# Substitutions in a minibinder against Archaeoglobus fulgidus AF_1993

The target is AF_1993, an uncharacterized protein from Archaeoglobus fulgidus, or possibly one domain of it.

Target sequence: NYYYEANYDKELVAYDEGVFNDRVHFTSELLGPGTYRIIAGGTGIVEDIEIIDRSGNVVAKHEDTTNLLYGSSNSFVVRVNYAPPNPGEEYEATIEIYRYVEK

Starting binder, 93 residues: SKVRITIKIEADSPEEAKKLLEEILKFALELARKLGITVRYRIKIEDGTIEIEIRVEAEDPEVAREFAKKIEQLAREIADQMGVKVEITIEVE

Predicted structure:
């Protein structure tokens, strides 16, 4: 009876933004089980979105998207890696993480 | 032991595809809880298709294979009942 967009609200659980000129990463707090939308943006390069388990192991690495719909039956951390578009160039980096919750 | 299950859903309407996805995911999460294993999944939604990639890691290879088999059986059964096309690939890593 569940339809993701019709039966779920999105709850913002992490947001950050900044201006940088070197490689940086964003690392989330430990997120609980559930389905999440992870959106990495800005004017720089989003190299990957990594999923890290409670033990600190990288269990998934996504290089093919900046808008990831992902979930787990256990807790995990999201890490997003950013790079300047050109060496030393100033860029913006943004991250939004939403958790899908039942209405 | 690691198993990856990829289910591609092609339905006449986005609502049908989403309904099948939700049934598969609900069952997968319930089965994972019963078996005491962790599942991780990625969902891709495009025009007319939904793809879910489910990854399971279990200490016992038979548990991982049992999970994959049951998910495949459920997905095909519900897809048949709904008249929805599915393409299912199971990979042992």
């Amino acid at each position: 009876n569940y339809y993701y967009e019709a039966n779920y609200d999105k709850e913002l659980v992490a947001y950050d933004e900044g201006v940088f000129n070197d490689r940086v990463h964003f690392t989330s707090e430990l997120l609980g089980p559930g389905t999440y939308r992870i959106i990495a943006g800005g004017t720089g390069i989003v190299e990957d979105i990594e999923i890290i388990d409670r033990s600190g192991n990288v269990v998934a690495k996504h290089e093919d998207t900046t808008n990831l719909l992902y979930g787990s039956s256990n807790s995990f951390v999201v890490r997003v890696n950013y790079a300047p578009p050109n060496p030393g160039e100033e860029y913006e980096a943004t991250i939004e993480i939403y958790r899908y919750v039942e209405k | 032991s690691k198993v990856r299950i990829t289910i591609k859903i092609e339905a006449d309407s986005p609502e049908e595809a989403k309904k099948l996805l939700e049934e598969i995911l609900k069952f997968a999460l319930e089965l994972a809880r019963k078996l005491g294993i962790t599942v991780r999944y990625r969902i891709k939604i495009e025009d007319g298709t939904i793809e879910i990639e489910i990854r399971v890691e279990a200490e016992d290879p038979e548990v991982a294979r049992e999970f994959a088999k049951k998910i495949e059986q459920l997905a095909r059964e519900i897809a048949d009942q709904m008249g929805v096309k599915v393409e299912i690939t199971i990979e042992v890593e």

The site combines a target strand and loop, L68 to N74, with neighbors such as T35, H62 and D64 and a tyrosine-rich N-terminal helix. The binder's second strand pairs its V39, Y41 and I43 backbone with target S73, G71 and L69. On the binder's first helix, K18, L21 and L29 rest against target Y3, Y4 and S73, respectively.

All structures here are modeled, so read every binding effect as a prediction, not a measurement. Each variant is built on and compared with the reference, meaning the best design so far.

## L21→M and R55→F

Predicted affinity for this variant stays about the same. Methionine at binder position 21 lies against target Y4 just as leucine does, a conservative exchange of nonpolar side chains. Position 55, on the third strand, has no lasting target contact with either residue. The starting design remains the reference.

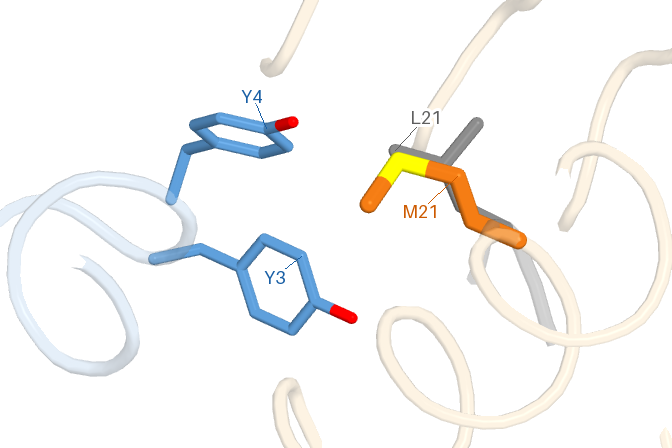
L21→M beside target Y3 and Y4, with the old side chain gray, the new one orange and target residues blue. Throughout, dashed lines are the polar contacts of just the one model drawn; the text counts only contacts that most of the models share.

## E22→R and R55→F

The computed effect on binding is unfavorable. Binder E22, on the first helix, grazes target Y4 and Y8, whereas arginine only brushes Y3. The salt bridge from binder K44 to target D64 also disappears. Charge reversal is the likelier culprit, since R55→F also appears in the preceding neutral variant.

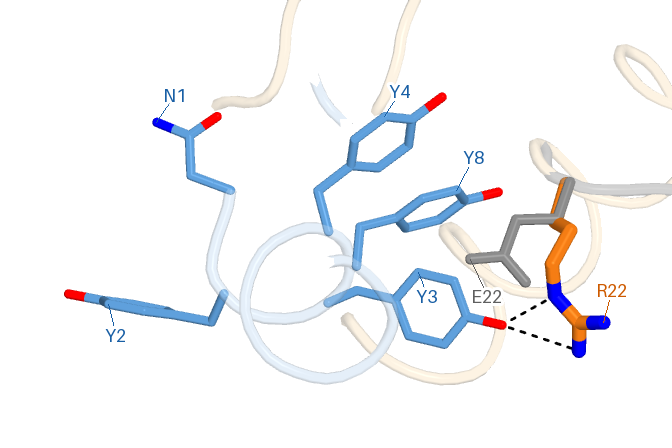
E22→R near target Y3, Y4 and Y8.

## A11→G, A17→L and R55→F

Modeled binding is slightly worse than the reference's. Leucine at helix position 17 only just reaches target Y3, which binder I45 now contacts too, while positions 11 and 55 stay off the interface. Glycine may loosen the loop at 11, but the contacts don't explain the decline.

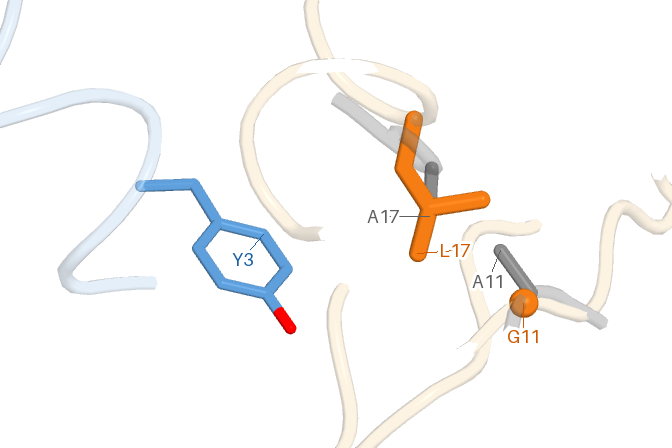
A17→L and A11→G, with target Y3.

## L21→F and R55→F

Predicted affinity goes down slightly. Binder F21 meets the same target Y4 as leucine and gains no other partner, and F55 again has none. A rigid ring may fit this spot less comfortably than leucine or methionine.

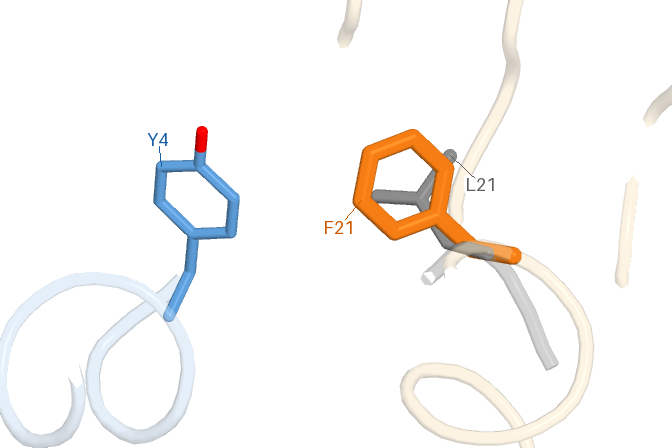
L21→F beside target Y4.

## L29→Y and R55→F

The expected effect on binding is slightly favorable, and this variant becomes the reference. Where binder L29 simply touches target S73, tyrosine covers S72 and S73 and hydrogen-bonds to the backbone of G34 and S72. Its hydroxyl plausibly suits that polar surface, though F55, still without a target partner, could matter indirectly. Elsewhere, binder K18 and E22 engage target Y8, while binder K44 loses its salt bridge.

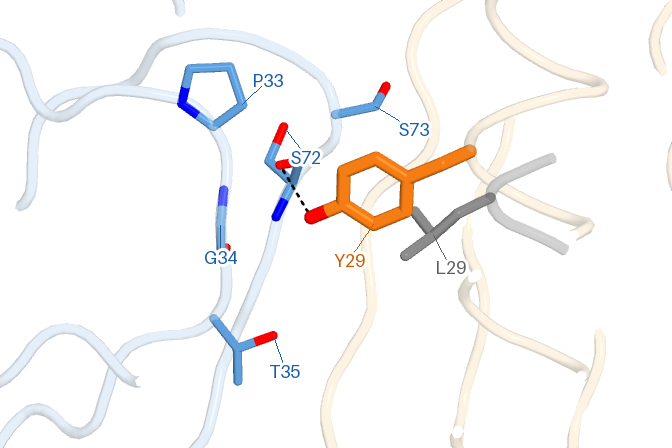
L29→Y among target G34, T35, S72 and S73.

## Y29→L and E57→Q

Computed binding is on par with the reference, which is retained. Restoring binder L29 gives up the hydrogen bonds to the target backbone but keeps contact with S73. Position 57, on the third strand, engages nothing on the target before or after. This suggests that the tyrosine's bonds are worth little overall.

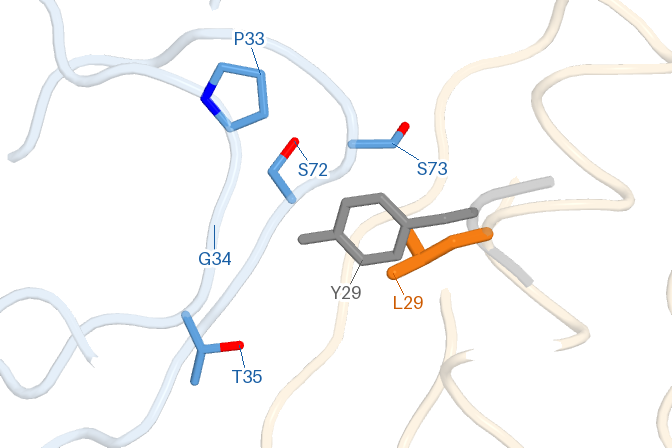
Y29→L with target G34, S72 and S73.

## E22→F, Y29→Q and I50→W

Predicted affinity probably goes down. Binder F22 leans on target Y8 and Y100 but cannot make glutamate's hydrogen bond to Y8. Binder Q29 keeps the bond to target S72 and loses the one to G34, while W50, on the third strand, finds no stable partner. Binder K18 also lets go of target N7 and Y8, so the blame is hard to place.

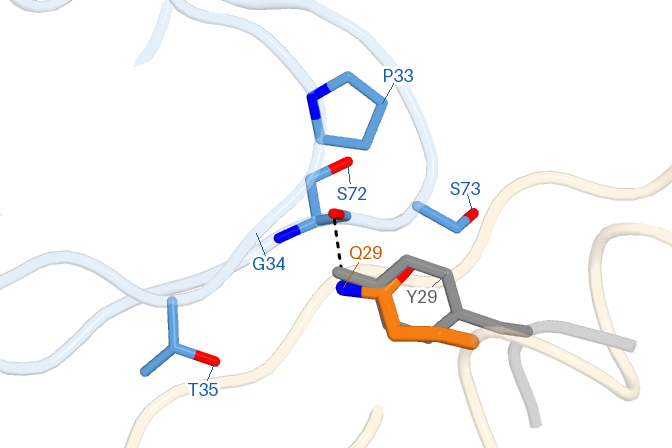
Y29→Q with target G34, S72 and S73.

## Y29→L and E53→R

The modeled effect on binding is unfavorable. Binder L29 again keeps only target S73, and third-strand position 53 has no persistent contact with either charge. Because the same reversion is tolerated alongside E57→Q, suspicion falls on E53→R, although the contacts offer no mechanism.

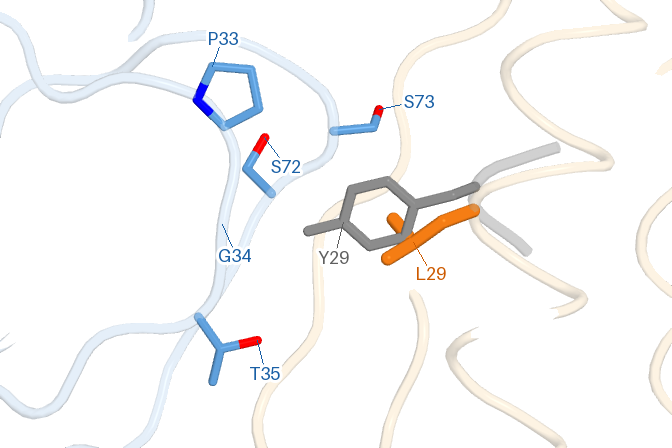
Y29→L near target G34, T35, S72 and S73.

## Y29→L and E57→I

Binding is predicted to be slightly worse than the reference's. The tyrosine's hydrogen bonds go, and binder E22 no longer nestles against target Y8. Isoleucine at 57 stays off the target, as glutamine does, so any difference between them is presumably indirect.

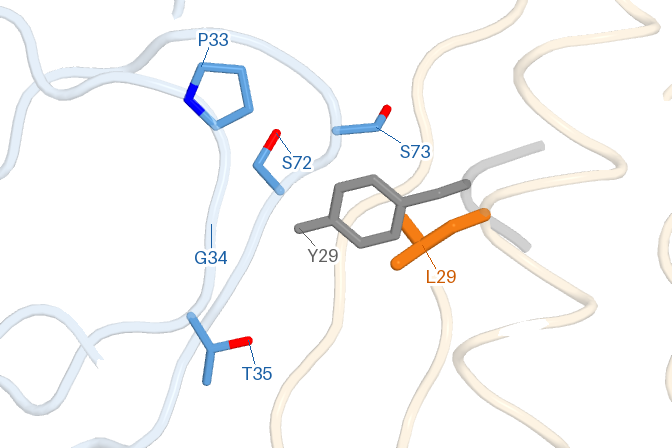
Y29→L beside target P33, G34, S72 and S73.

## K18→L, Y29→L and T38→I

Predicted affinity goes up slightly, and all three substitutions carry forward. Binder L18 keeps lysine's contacts with target Y3, N7 and Y8 and adds Y4, which binder L21 releases. On the second strand, I38 still touches target N74 but lacks threonine's hydrogen bond, and L29 returns to S73 alone. A nonpolar side chain among the tyrosine rings may outweigh the lost bonds, though that substitution is not isolated.

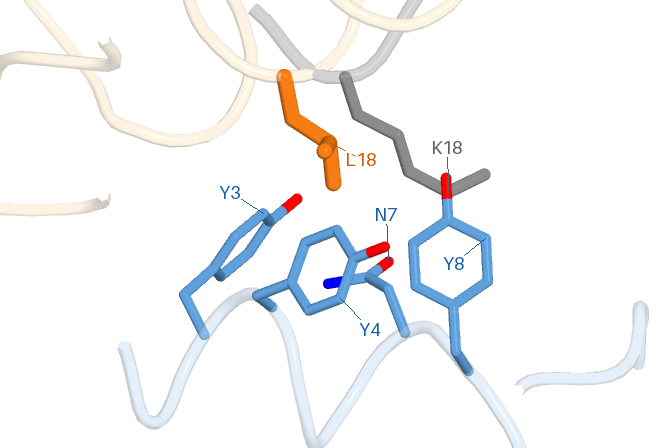
K18→L among target Y3, Y4, N7 and Y8.

## K19→R, K26→R and I38→T

The computed effect on binding is essentially nil, so the reference stands. Binder T38 trades packing against target N74 for a hydrogen bond to it, apparently an even exchange. The helix substitutions at 19 and 26 preserve charge and form no lasting target contacts.

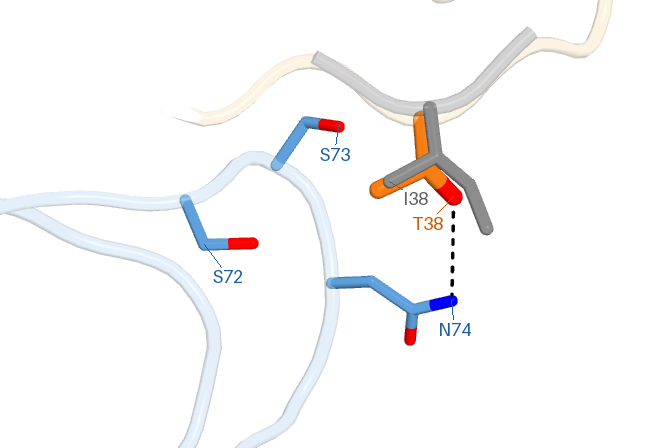
I38→T beside target S72, S73 and N74.

## T6→V, L18→F, I38→F and I50→F

Modeled binding is slightly better, making this the new reference. Binder F18 holds target Y3, Y4 and N7 but drops Y8, and F50 reaches Y3, which isoleucine does not. Binder I43 and I45 also gain contact with target Y4 and Y3, respectively. Binder F38 stays on target N74, and first-strand V6 is off the interface. A fuller hydrophobic cluster around the tyrosines is a reasonable explanation, but the credit belongs to the group.

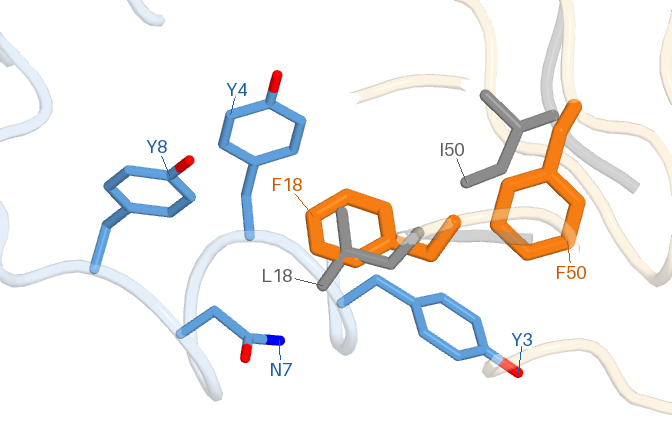
L18→F and I50→F with target Y3, Y4, N7 and Y8.

## V39→I and R65→E

Predicted affinity is about unchanged, and neither substitution is kept. Binder position 39 bonds to target S72 and S73 through its backbone, which isoleucine preserves, as one might expect of another strand-friendly, β-branched residue. Position 65, on the second helix, has no regular target partner.

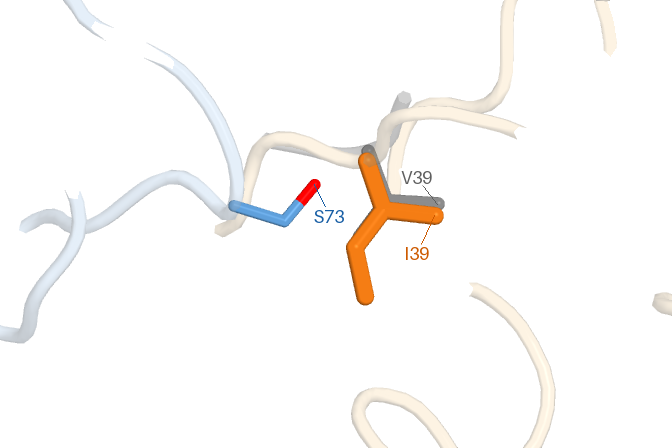
V39→I beside target S73.

## F38→S and I45→Q

The expected effect on binding is unfavorable. Binder S38 replaces ring packing on target N74 with a hydrogen bond. Farther along that strand, Q45 bonds to the backbone of target N1 and keeps Y3, but loses isoleucine's packing against N1 and Y4. Binder F18 and I43 also slip off target Y3 and Y4, respectively. A polar amide may disrupt the hydrophobic cluster, though the serine could contribute too.

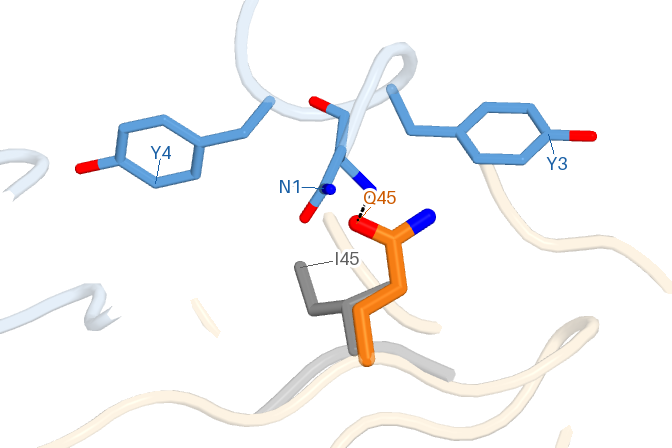
I45→Q with target N1, Y3 and Y4.

## E10→T, V39→I and F55→W

Computed binding is level with the reference, which stays in place. Binder W55 skims target H62 and Y70, I39 keeps the backbone bonds, and first-strand T10 is off the interface. Binder K44 regains its salt bridge to target D64 while I45 loses target Y4, so small changes may cancel.

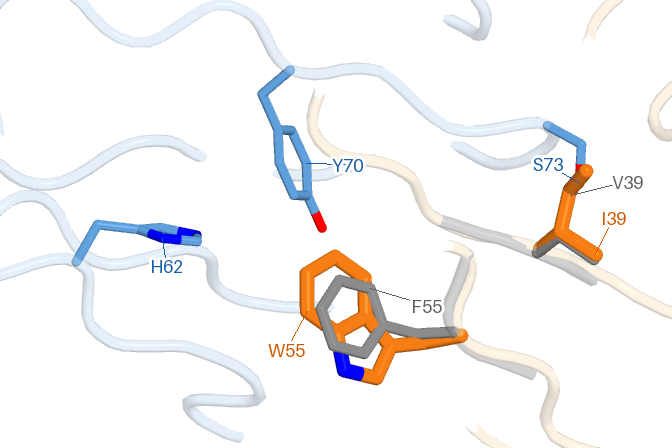
V39→I and F55→W with target H62, Y70 and S73.

## E10→T, V39→I and K70→R

Predicted affinity rises slightly, and these substitutions join the reference. Binder I39 makes the same backbone bonds to target S72 and S73 as valine, and neither position 10 nor second-helix position 70 settles against the target. The contacts leave this gain unexplained.

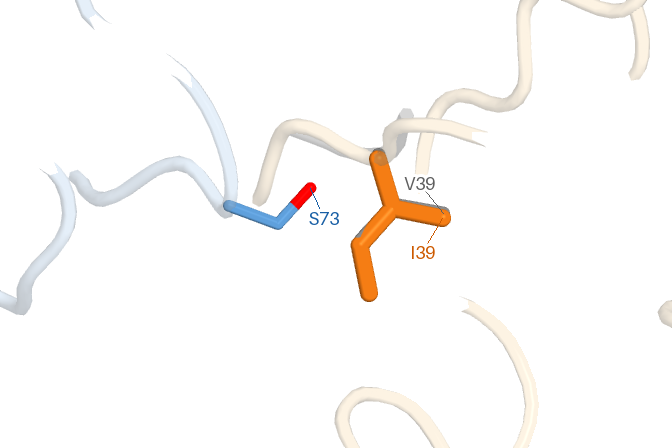
V39→I next to target S73.

## F18→W and L29→R

The modeled effect on binding is strongly unfavorable. Binder W18 keeps target Y3 and Y4 but leaves N7 for L69 and N1, hydrogen-bonding to the latter. Binder R29 loses leucine's contact with target S73, and binder I39 and Y41 lose their bonds to target S72 and G34. The bulkier ring, the new charge or both may shift how the binder sits.

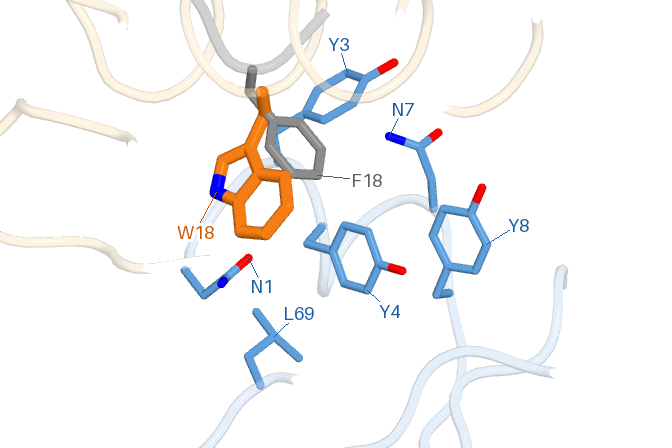
F18→W among target N1, Y3, Y4, N7 and L69.

## Y41→H

Binding after this single substitution is predicted to be worse than the reference's. Binder H41 retains backbone pairing with target G71 and a hydrogen bond to T35. It loses tyrosine's bond to the G34 backbone and its packing against T35 and S72, and binder I39 loses its bond to target S72. The smaller ring probably cannot span this patch.

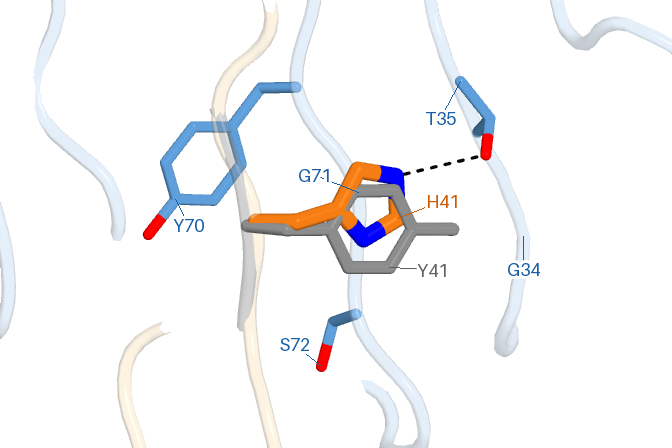
Y41→H with target G34, T35, G71 and S72.

## The resulting design and what the target wants

The best design overall is the E10→T, V39→I and K70→R variant, which also carries T6→V, K18→F, T38→F, I50→F and R55→F relative to the start. Although each accepted step is slight, its predicted binding is far better than the starting design's, and its interface is modeled with confidence.

Final sequence: SKVRIVIKITADSPEEAFKLLEEILKFALELARKLGIFIRYRIKIEDGTFEIEIFVEAEDPEVAREFAKRIEQLAREIADQMGVKVEITIEVE

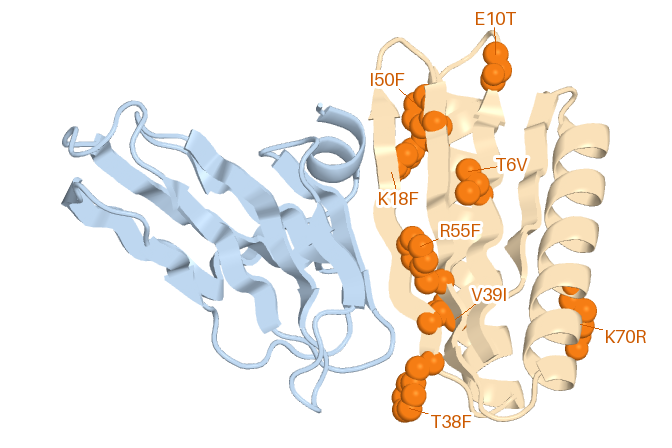
The final complex, with the target pale blue, the binder pale orange and side chains that differ from the start as orange spheres.

The predictions favor a binder strand paired through positions 39, 41 and 43 with target S73, G71 and L69. Valine or isoleucine serves at 39, while tyrosine at 41, offering both a broad ring and a distant hydroxyl, is preferred over histidine. Alongside, binder R40 lies on target V59 and Y70, and R42 and K44 pair with target D64, although no substitution tests these basic residues.

Around target Y3 and Y4, the models favor hydrophobic side chains: phenylalanine at binder 18 and 50, and isoleucine at 43 and 45. They also retain binder E22 for its hydrogen bond to target Y8. Leucine or tyrosine suits binder 29, and position 38 accepts threonine, isoleucine or phenylalanine beside target N74.

On the binder, the predictions argue most strongly against tryptophan at 18 combined with arginine at 29. They also disfavor histidine at 41, serine at 38 combined with glutamine at 45, and variants that reverse the charge at 22 or 53. Apart from Y41→H, these lessons come from combined substitutions, so individual preferences remain inferences.